The starting design was an 85-residue helical minibinder, lying with its first and third helices against ribose-5-phosphate isomerase from Bacteria candidate phyla. Every structure and binding outcome described here was predicted by computer, and none was measured.

Target sequence: MIYIGADHRGWELKAAISQFLKGREYEFHDVGAFKYDRDDDFVDFAVGVAQEVAKNPDKHMGIVICGSGAGVEIAANKVRGVRCGLGFETDQVSTARKDDNINVLALAADNVTEEEALKLVEKFLETEFVETDKYLRRIEKITRYEGQVFEKHQGR

Starting design: SLEAMERVTKIIFQAFDVLKYGGGSLEAIAELERILKKLKAEVRKMEEKAARGESSEEEKNALSAFEVIVEYLQTKLNQMKAAAQ

This is the structural model for those sequences.
């Protein structure tokens, strides 16, 4: 389940992302804002998304949007079980998903175009955390070096 | 320290703009070097605050995330320099 929230500065971008999710047949829930309100507070929407993600942090995913992205990132990360990362670029988002297991993506409406935001969202949703693959690659590398090096007296 | 976080975030976006539009030119390499130096200075300020015990848990988590991004950008800069040689 995907949860999405934005303040007034992320309002239009949230609408575009919601249309993208519908077109891809993703199930998602919009936690607000439900109307444009210049006086609303990104904290309310970021925490609302984060609380829903925290109910099942391995399967629930969140998207939080404000002007800078920094505010929603900070607010979402106050919720235990949430790992929120700000999206700057698709390869960076892929790394954050794979290596850091982010389950909430923060977006900066002031710094990303709609097209860029959709690419970040797509990368976030399609990239899986691969703890096993990373661990296996580390073990394979160690095994390769052990086959080339005699045992030594080192702080074993 | 939302203001500090927004400042660091803007610097990071500038770095990724150079990667996106710079095309690996010598001008892009020099620009990314300047931006990365500025970013490292800001991150160092956050590290010093944490060392004084003045950082919240959120600030410590953000610092860890920024350190990963600095490493990523440094790797990209090194790749650009190698390709230009």
């Amino acid at each position: 389940m995907i949860y999405i929230g934005a303040d007034h500065r992320g309002w239009e971008l949230k609408a575009a992302i919601s249309q993208f999710l519908k077109g891809r047949e993703y199930e998602f829930h919009d936690v607000g804002a439900f109307k444009y309100d210049r006086d609303d507070d990104f904290v309310d929407f970021a925490v609302g998304v984060a609380q829903e993600v925290a109910k099942n942090p391995d399967k629930h995913m969140g998207i939080v949007i404000c002007g800078s992205g920094a505010g929603v990132e900070i607010a979402a990360n106050k919720v235990r079980g949430v790992r929120c990362g700000l999206g700057f670029e698709t390869d960076q988002v892929s790394t954050a998903r794979k290596d850091d297991n982010i389950n909430v993506l923060a977006l900066a409406a002031d710094n990303v175009t709609e097209e860029e935001a959709l690419k970040l969202v797509e990368k976030f949703l399609e990239t899986e955390f691969v703890e096993t693959d990373k661990y296996l690659r580390r073990i394979e590398k160690i095994t390769r070096y052990e086959g080339q090096v005699f045992e030594k007296h080192q702080g074993r | 320290s939302l203001e500090a976080m927004e400042r660091v975030t803007k610097i990071i976006f500038q770095a990724f703009d150079v990667l996106k539009y710079g095309g690996g030119s010598l001008e892009a390499i020099a620009e990314l070097e300047r931006i990365l130096k500025k970013l490292k200075a800001e991150v160092r300020k956050m590290e010093e605050k944490a060392a004084r015990g003045e950082s919240s848990e959120e600030e410590k988590n953000a610092l860890s995330a920024f350190e990963v991004i600095v490493e990523y950008l440094q790797t990209k800069l090194n790749q650009m320099k190698a390709a230009a040689q």

On the binder's first helix, Leu2 and Met5 rested on target Ala70 and Ile74, and Glu6 hydrogen-bonded to target Ser68. Binder Thr9, Ile12, Phe13 and Phe16 gathered around target Phe88, joined by Ile69 from the third helix. Salt bridges linked binder Lys20 to target Glu116 and binder Glu58 to target Lys78.

## Trial 1: Met5 and Ala41

Mutating binder Met5 to Arg and Ala41 to Glu gave a poorer predicted binder, with no reliable placement on the target. Met5 had lain against target Ile74, while Ala41, on the second helix, had no lasting contact. A charge may suit that nonpolar spot badly, but the two mutations were not separated.

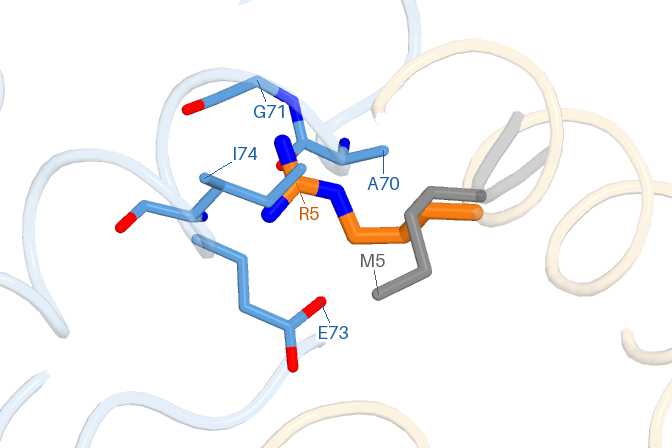
Met5 to Arg, overlaid on the earlier pose, with the old side chain gray, the new one orange, and target Ala70, Glu73 and Ile74 blue. Each close-up shows one of several predicted models, with close polar atoms joined by dashes; some don't hold up in repeat predictions, and the text doesn't count them.

## Trial 2: Ile12 and Ala62

Ile12 to Met with Ala62 to Val was predicted to stabilize the complex, and this became the running best. Met12 stayed on target Phe88, while Val62 reached target Glu73 and Ile74, where the smaller alanine had made no consistent contact. Binder Asn61 and Val68 now met target Asn77 and Asp100, and binder Tyr72 hydrogen-bonded to target Glu89. The pair probably seated the third helix more fully.

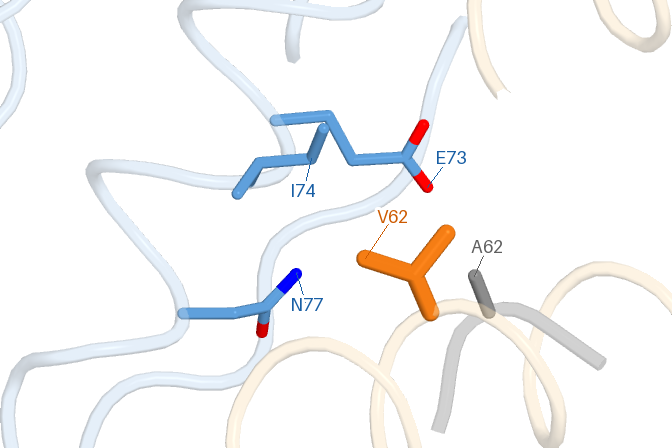
Ala62 to Val, with target Glu73, Ile74 and Asn77.

## Trial 3: Glu6

Glu6 to Trp was expected to hurt badly. The glutamate had hydrogen-bonded to target Ser68, and the variant could not be placed with any certainty. This particular design may have depended on that bond.

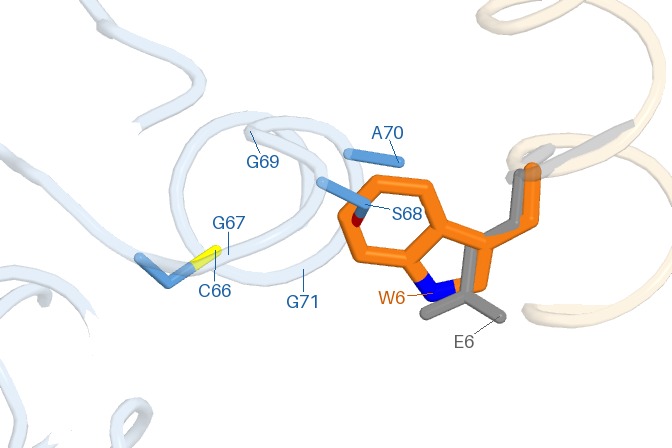
Glu6 to Trp, overlaid on the earlier pose beside target Cys66 through Gly71.

## Trial 4: Met5 and Phe13

Met5 to Trp and Phe13 to Thr together made a far poorer predicted binder, without a dependable pose. Phe13 had nestled among target Phe88, Ala108, Asn111 and Val112, a space threonine would probably underfill. The added bulk near target Ile74 could also have contributed.

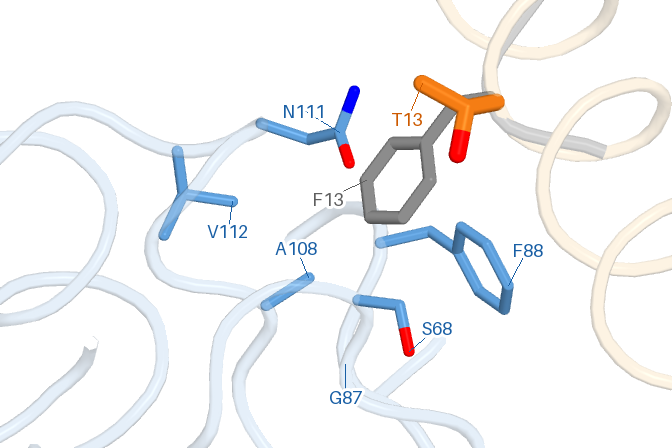
Phe13 to Thr, overlaid on the earlier pose among target Phe88, Ala108, Asn111 and Val112.

## Trial 5: Glu6 and Met12

Combining Glu6 to Thr with Met12 to Trp was predicted to destabilize the complex severely. No clear arrangement emerged. Threonine may have been too short to reach target Ser68, and tryptophan too bulky where the flexible methionine had fitted against target Phe88.

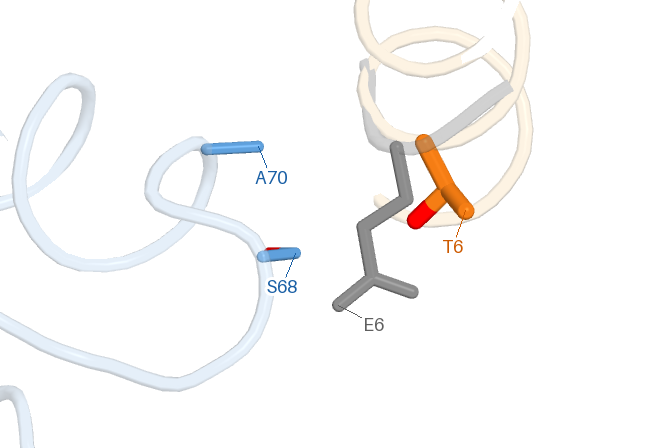
Glu6 to Thr, overlaid on the earlier pose near target Ser68 and Ala70.

## Trial 6: Leu2 and Glu6

Leu2 to Gln plus Glu6 to Ala was expected to hurt greatly, and left the binder's position uncertain. The pair removed both the leucine resting on target Ala70 and the carboxylate bonded to target Ser68, perhaps loosening the start of the first helix.

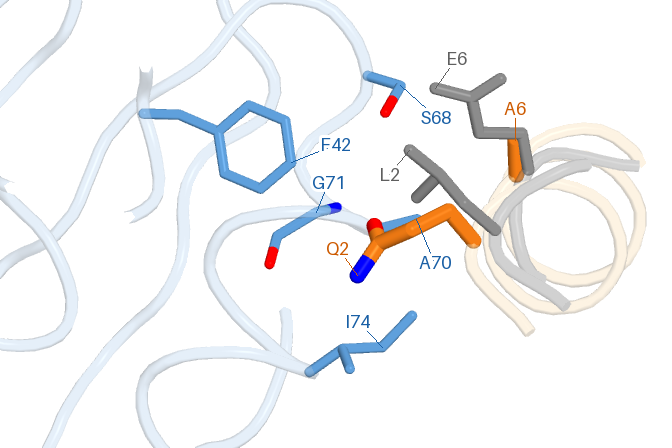
Leu2 to Gln and Glu6 to Ala, overlaid on the earlier pose near target Ser68, Ala70 and Ile74.

## Trial 7: Leu2 and Ala65

With Leu2 to Glu and Ala65 to Trp, the design was a much poorer predicted binder and had no trustworthy placement. Ala65 had only grazed target Glu73, but a lightly touching alanine need not have room for a large ring. Crowding there, or the new charge beside target Ala70, could explain the result.

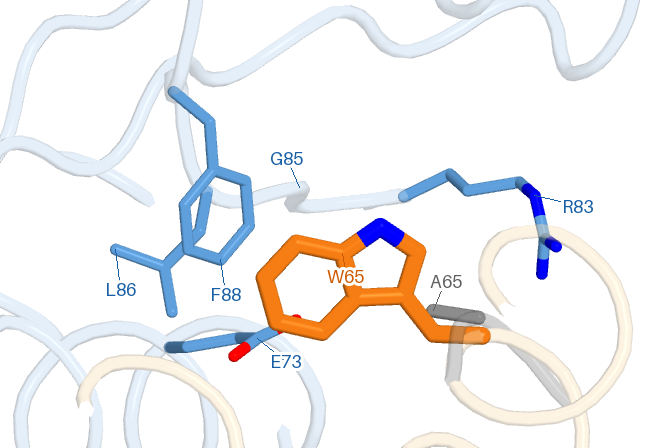
Ala65 to Trp, overlaid on the earlier pose near target Glu73, Arg83, Leu86 and Phe88.

## Trial 8: Glu6

Glu6 to Tyr was predicted to destabilize the complex. The tyrosine leaned on target Ala70 instead of bonding to target Ser68. Binder Leu2 lost its own contact with that alanine, and binder Phe13 lost target Val112. The new packing apparently did not repay those losses.

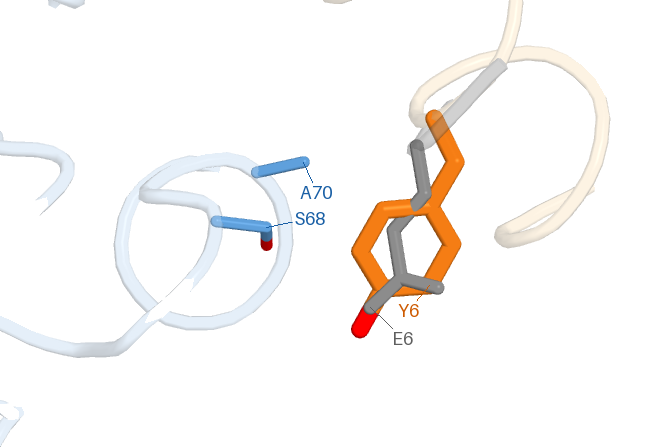
Glu6 to Tyr, with target Ser68 and Ala70.

## Trial 9: Glu6

Shortening Glu6 to Ser was also expected to hurt. Serine merely brushed target Ser68 and Ala70, and binder Phe13 again parted from target Val112. Although serine can form hydrogen bonds, it probably lacked the reach here.

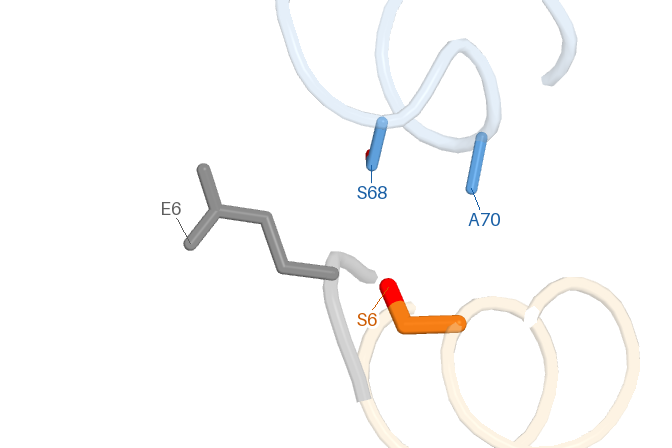
Glu6 to Ser, with target Ser68 and Ala70.

## Trial 10: Phe13 and Tyr72

Phe13 to Tyr and Tyr72 to Lys yielded a far poorer predicted binder whose pose was unreliable. The added hydroxyl may have fitted badly in the largely nonpolar site around target Phe88 and Ala108. Equally, removing Tyr72 sacrificed its hydrogen bond to target Glu89 and its packing against target Gln92.

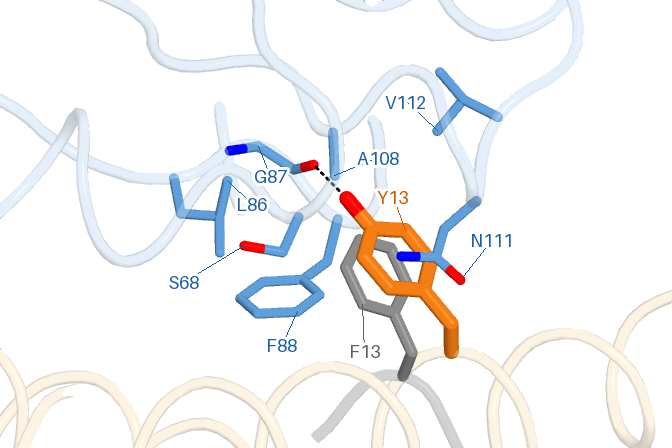
Phe13 to Tyr, with target Phe88, Ala108, Asn111 and Val112.

## Trial 11: Asn61 and Phe66

Asn61 to Asp with Phe66 to Leu was predicted to destabilize the complex strongly, leaving no convincing arrangement. Asn61 had sat against target Asn77, whereas Phe66 had only skimmed target Glu73. A new negative charge near that glutamate might have been unwelcome, but the contacts did not settle the cause.

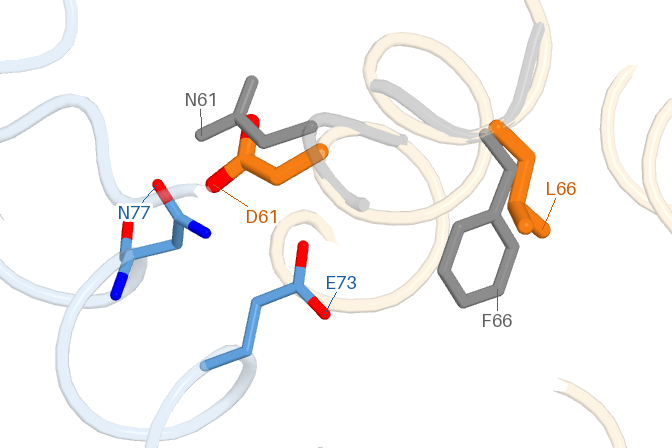
Asn61 to Asp and Phe66 to Leu, overlaid on the earlier pose near target Glu73 and Asn77.

## Trial 12: Ile69

Ile69 to Asp was expected to help greatly, and it was carried into the running best. Isoleucine had simply rested against target Phe88. Aspartate kept that contact and also met target Gln92, forming a hydrogen bond with it. This position apparently lay at the polar rim of the hydrophobic patch, where a short carboxylate could satisfy a partner that a hydrocarbon could not.

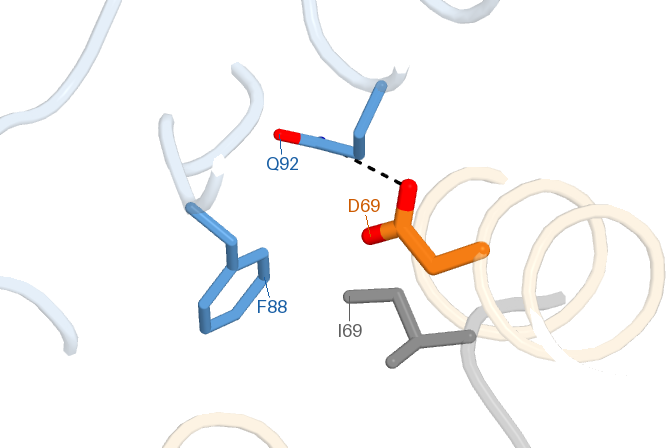
Ile69 to Asp, with target Phe88 and Gln92.

## Trial 13: Phe16 and Phe66

Phe16 to Arg and Phe66 to Trp produced a better predicted binder, which became the running best. Arg16 gave up the phenylalanine's contact with target Gln92 but stayed against target Phe88 and Glu89. It added a hydrogen bond to the backbone of target Asn111 and a salt bridge to target Glu116. Trp66, like its predecessor, scarcely reached target Glu73.

Elsewhere, binder Met5, Glu6 and Phe13 gained contacts with target Glu73, Ala70 and Leu86, respectively. Binder Leu2 lost target Ile74, and binder Val62 lost target Glu73 and Ile74. Arginine's nonpolar stem and charged tip offer a plausible explanation for the gain, though neither mutation was tried alone.

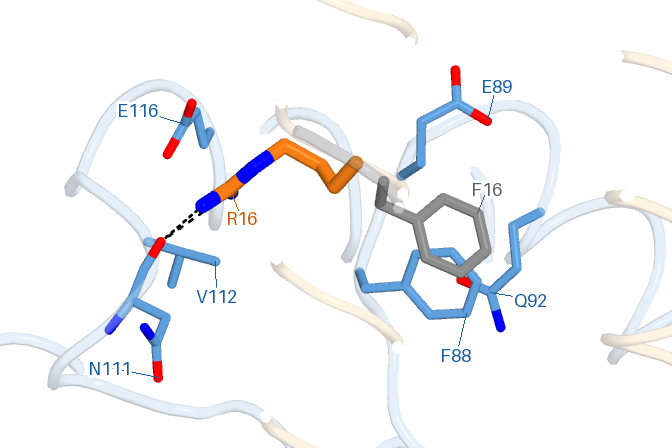
Phe16 to Arg, with target Phe88, Glu89, Asn111 and Glu116.

## Trial 14: Ser64 and Asp69

Ser64 to Asn together with Asp69 to Glu was expected to hurt severely, and the variant had no well-defined pose. Ser64 had hydrogen-bonded to target Arg83, Asp100 and Arg138, and Asp69 to target Gln92. Both replacements were polar but longer, so either may have overshot a closely spaced set of partners.

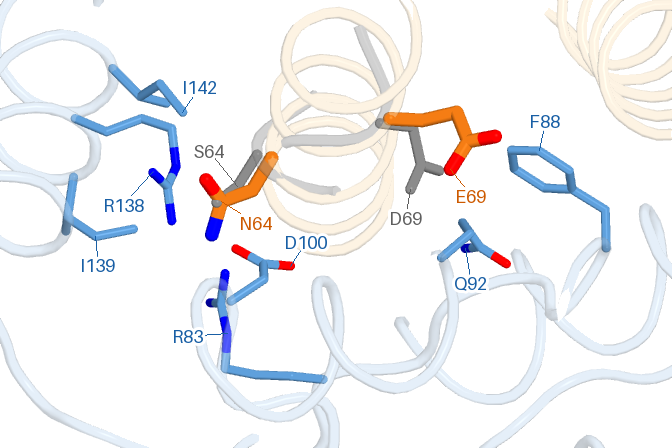
Ser64 to Asn and Asp69 to Glu, overlaid on the earlier pose near target Arg83, Gln92, Asp100 and Arg138.

## Trial 15: Glu6

Glu6 to Trp, repeated on the updated running best, left predicted binding about the same. Tryptophan kept the contact with target Ala70 and lost the bond to target Ser68. The same mutation had been very costly in trial 3, so the interactions gained since may have made that bond dispensable.

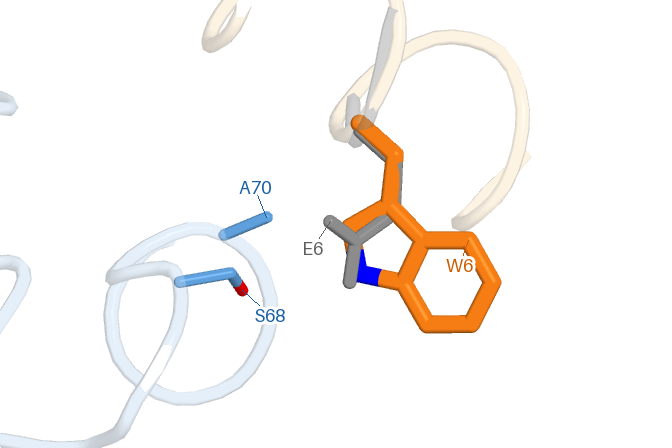
Glu6 to Trp, with target Ser68 and Ala70.

## Trial 16: Met12 and Lys76

Met12 to Val and Lys76 to Thr were predicted to destabilize the complex greatly, with no secure placement. Met12 had stretched across target Leu86 and Phe88, while Lys76 had hardly touched target Asp91. Valine may have left a gap, and both replacements are beta-branched, which tends to disfavor helices.

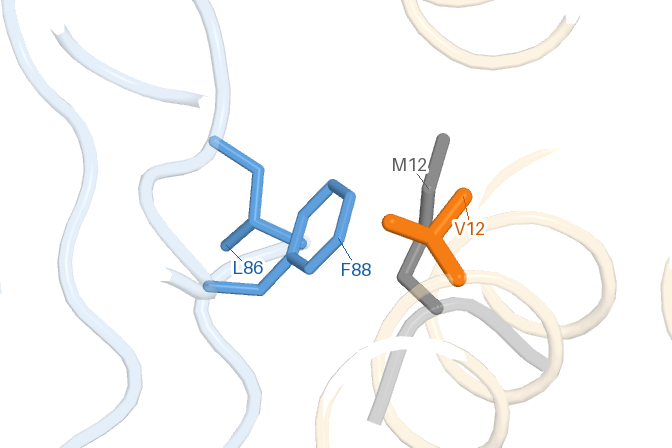
Met12 to Val, overlaid on the earlier pose beside target Leu86 and Phe88.

## The design and its lessons

The overall best came from trial 13 and carried Ile12 to Met, Phe16 to Arg, Ala62 to Val, Phe66 to Trp and Ile69 to Asp. It was a far better predicted binder than the start, with a confidently modelled interface.

Final design: SLEAMERVTKIMFQARDVLKYGGGSLEAIAELERILKKLKAEVRKMEEKAARGESSEEEKNVLSAWEVDVEYLQTKLNQMKAAAQ

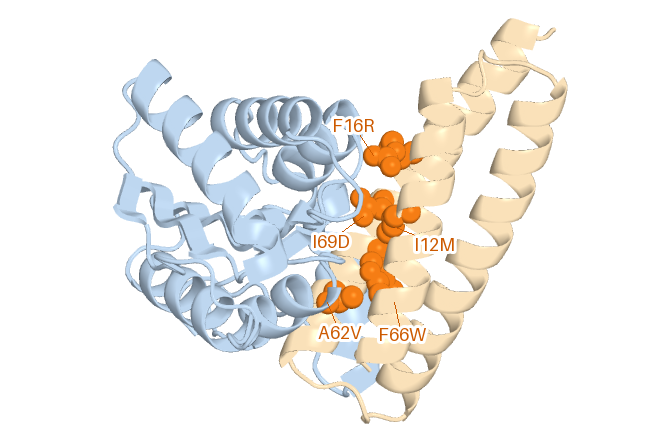
The final complex, with the target pale blue, the binder pale orange and the side chains that differ from the start as orange spheres.

The predictions favored a nonpolar core over target Leu86 and Phe88, with a flexible methionine at binder position 12 and a phenylalanine at 13. Nonpolar binder Leu2 and Met5 covered target Ala70 and Ile74.

Around that core, they favored polar side chains of suitable reach. The clearest case was a short aspartate at binder position 69, facing target Gln92. Positively charged binder Arg16 and Lys20 paired with target Glu116, and binder Glu58 with target Lys78. A small serine at binder position 64 linked target Arg83, Asp100 and Arg138, while binder Asn61 and Tyr72 bonded to target Asn77 and Glu89. Nothing tried at binder position 6 beat glutamate, although tryptophan matched it in the best design.

The predictions disfavored variants with polar or charged replacements at binder positions 2 and 5, smaller or bulkier residues at 12 and 13, longer ones at 64 and 69, or a large ring at 65. Those warnings all came from paired mutations, so they apply most firmly to the combinations tried.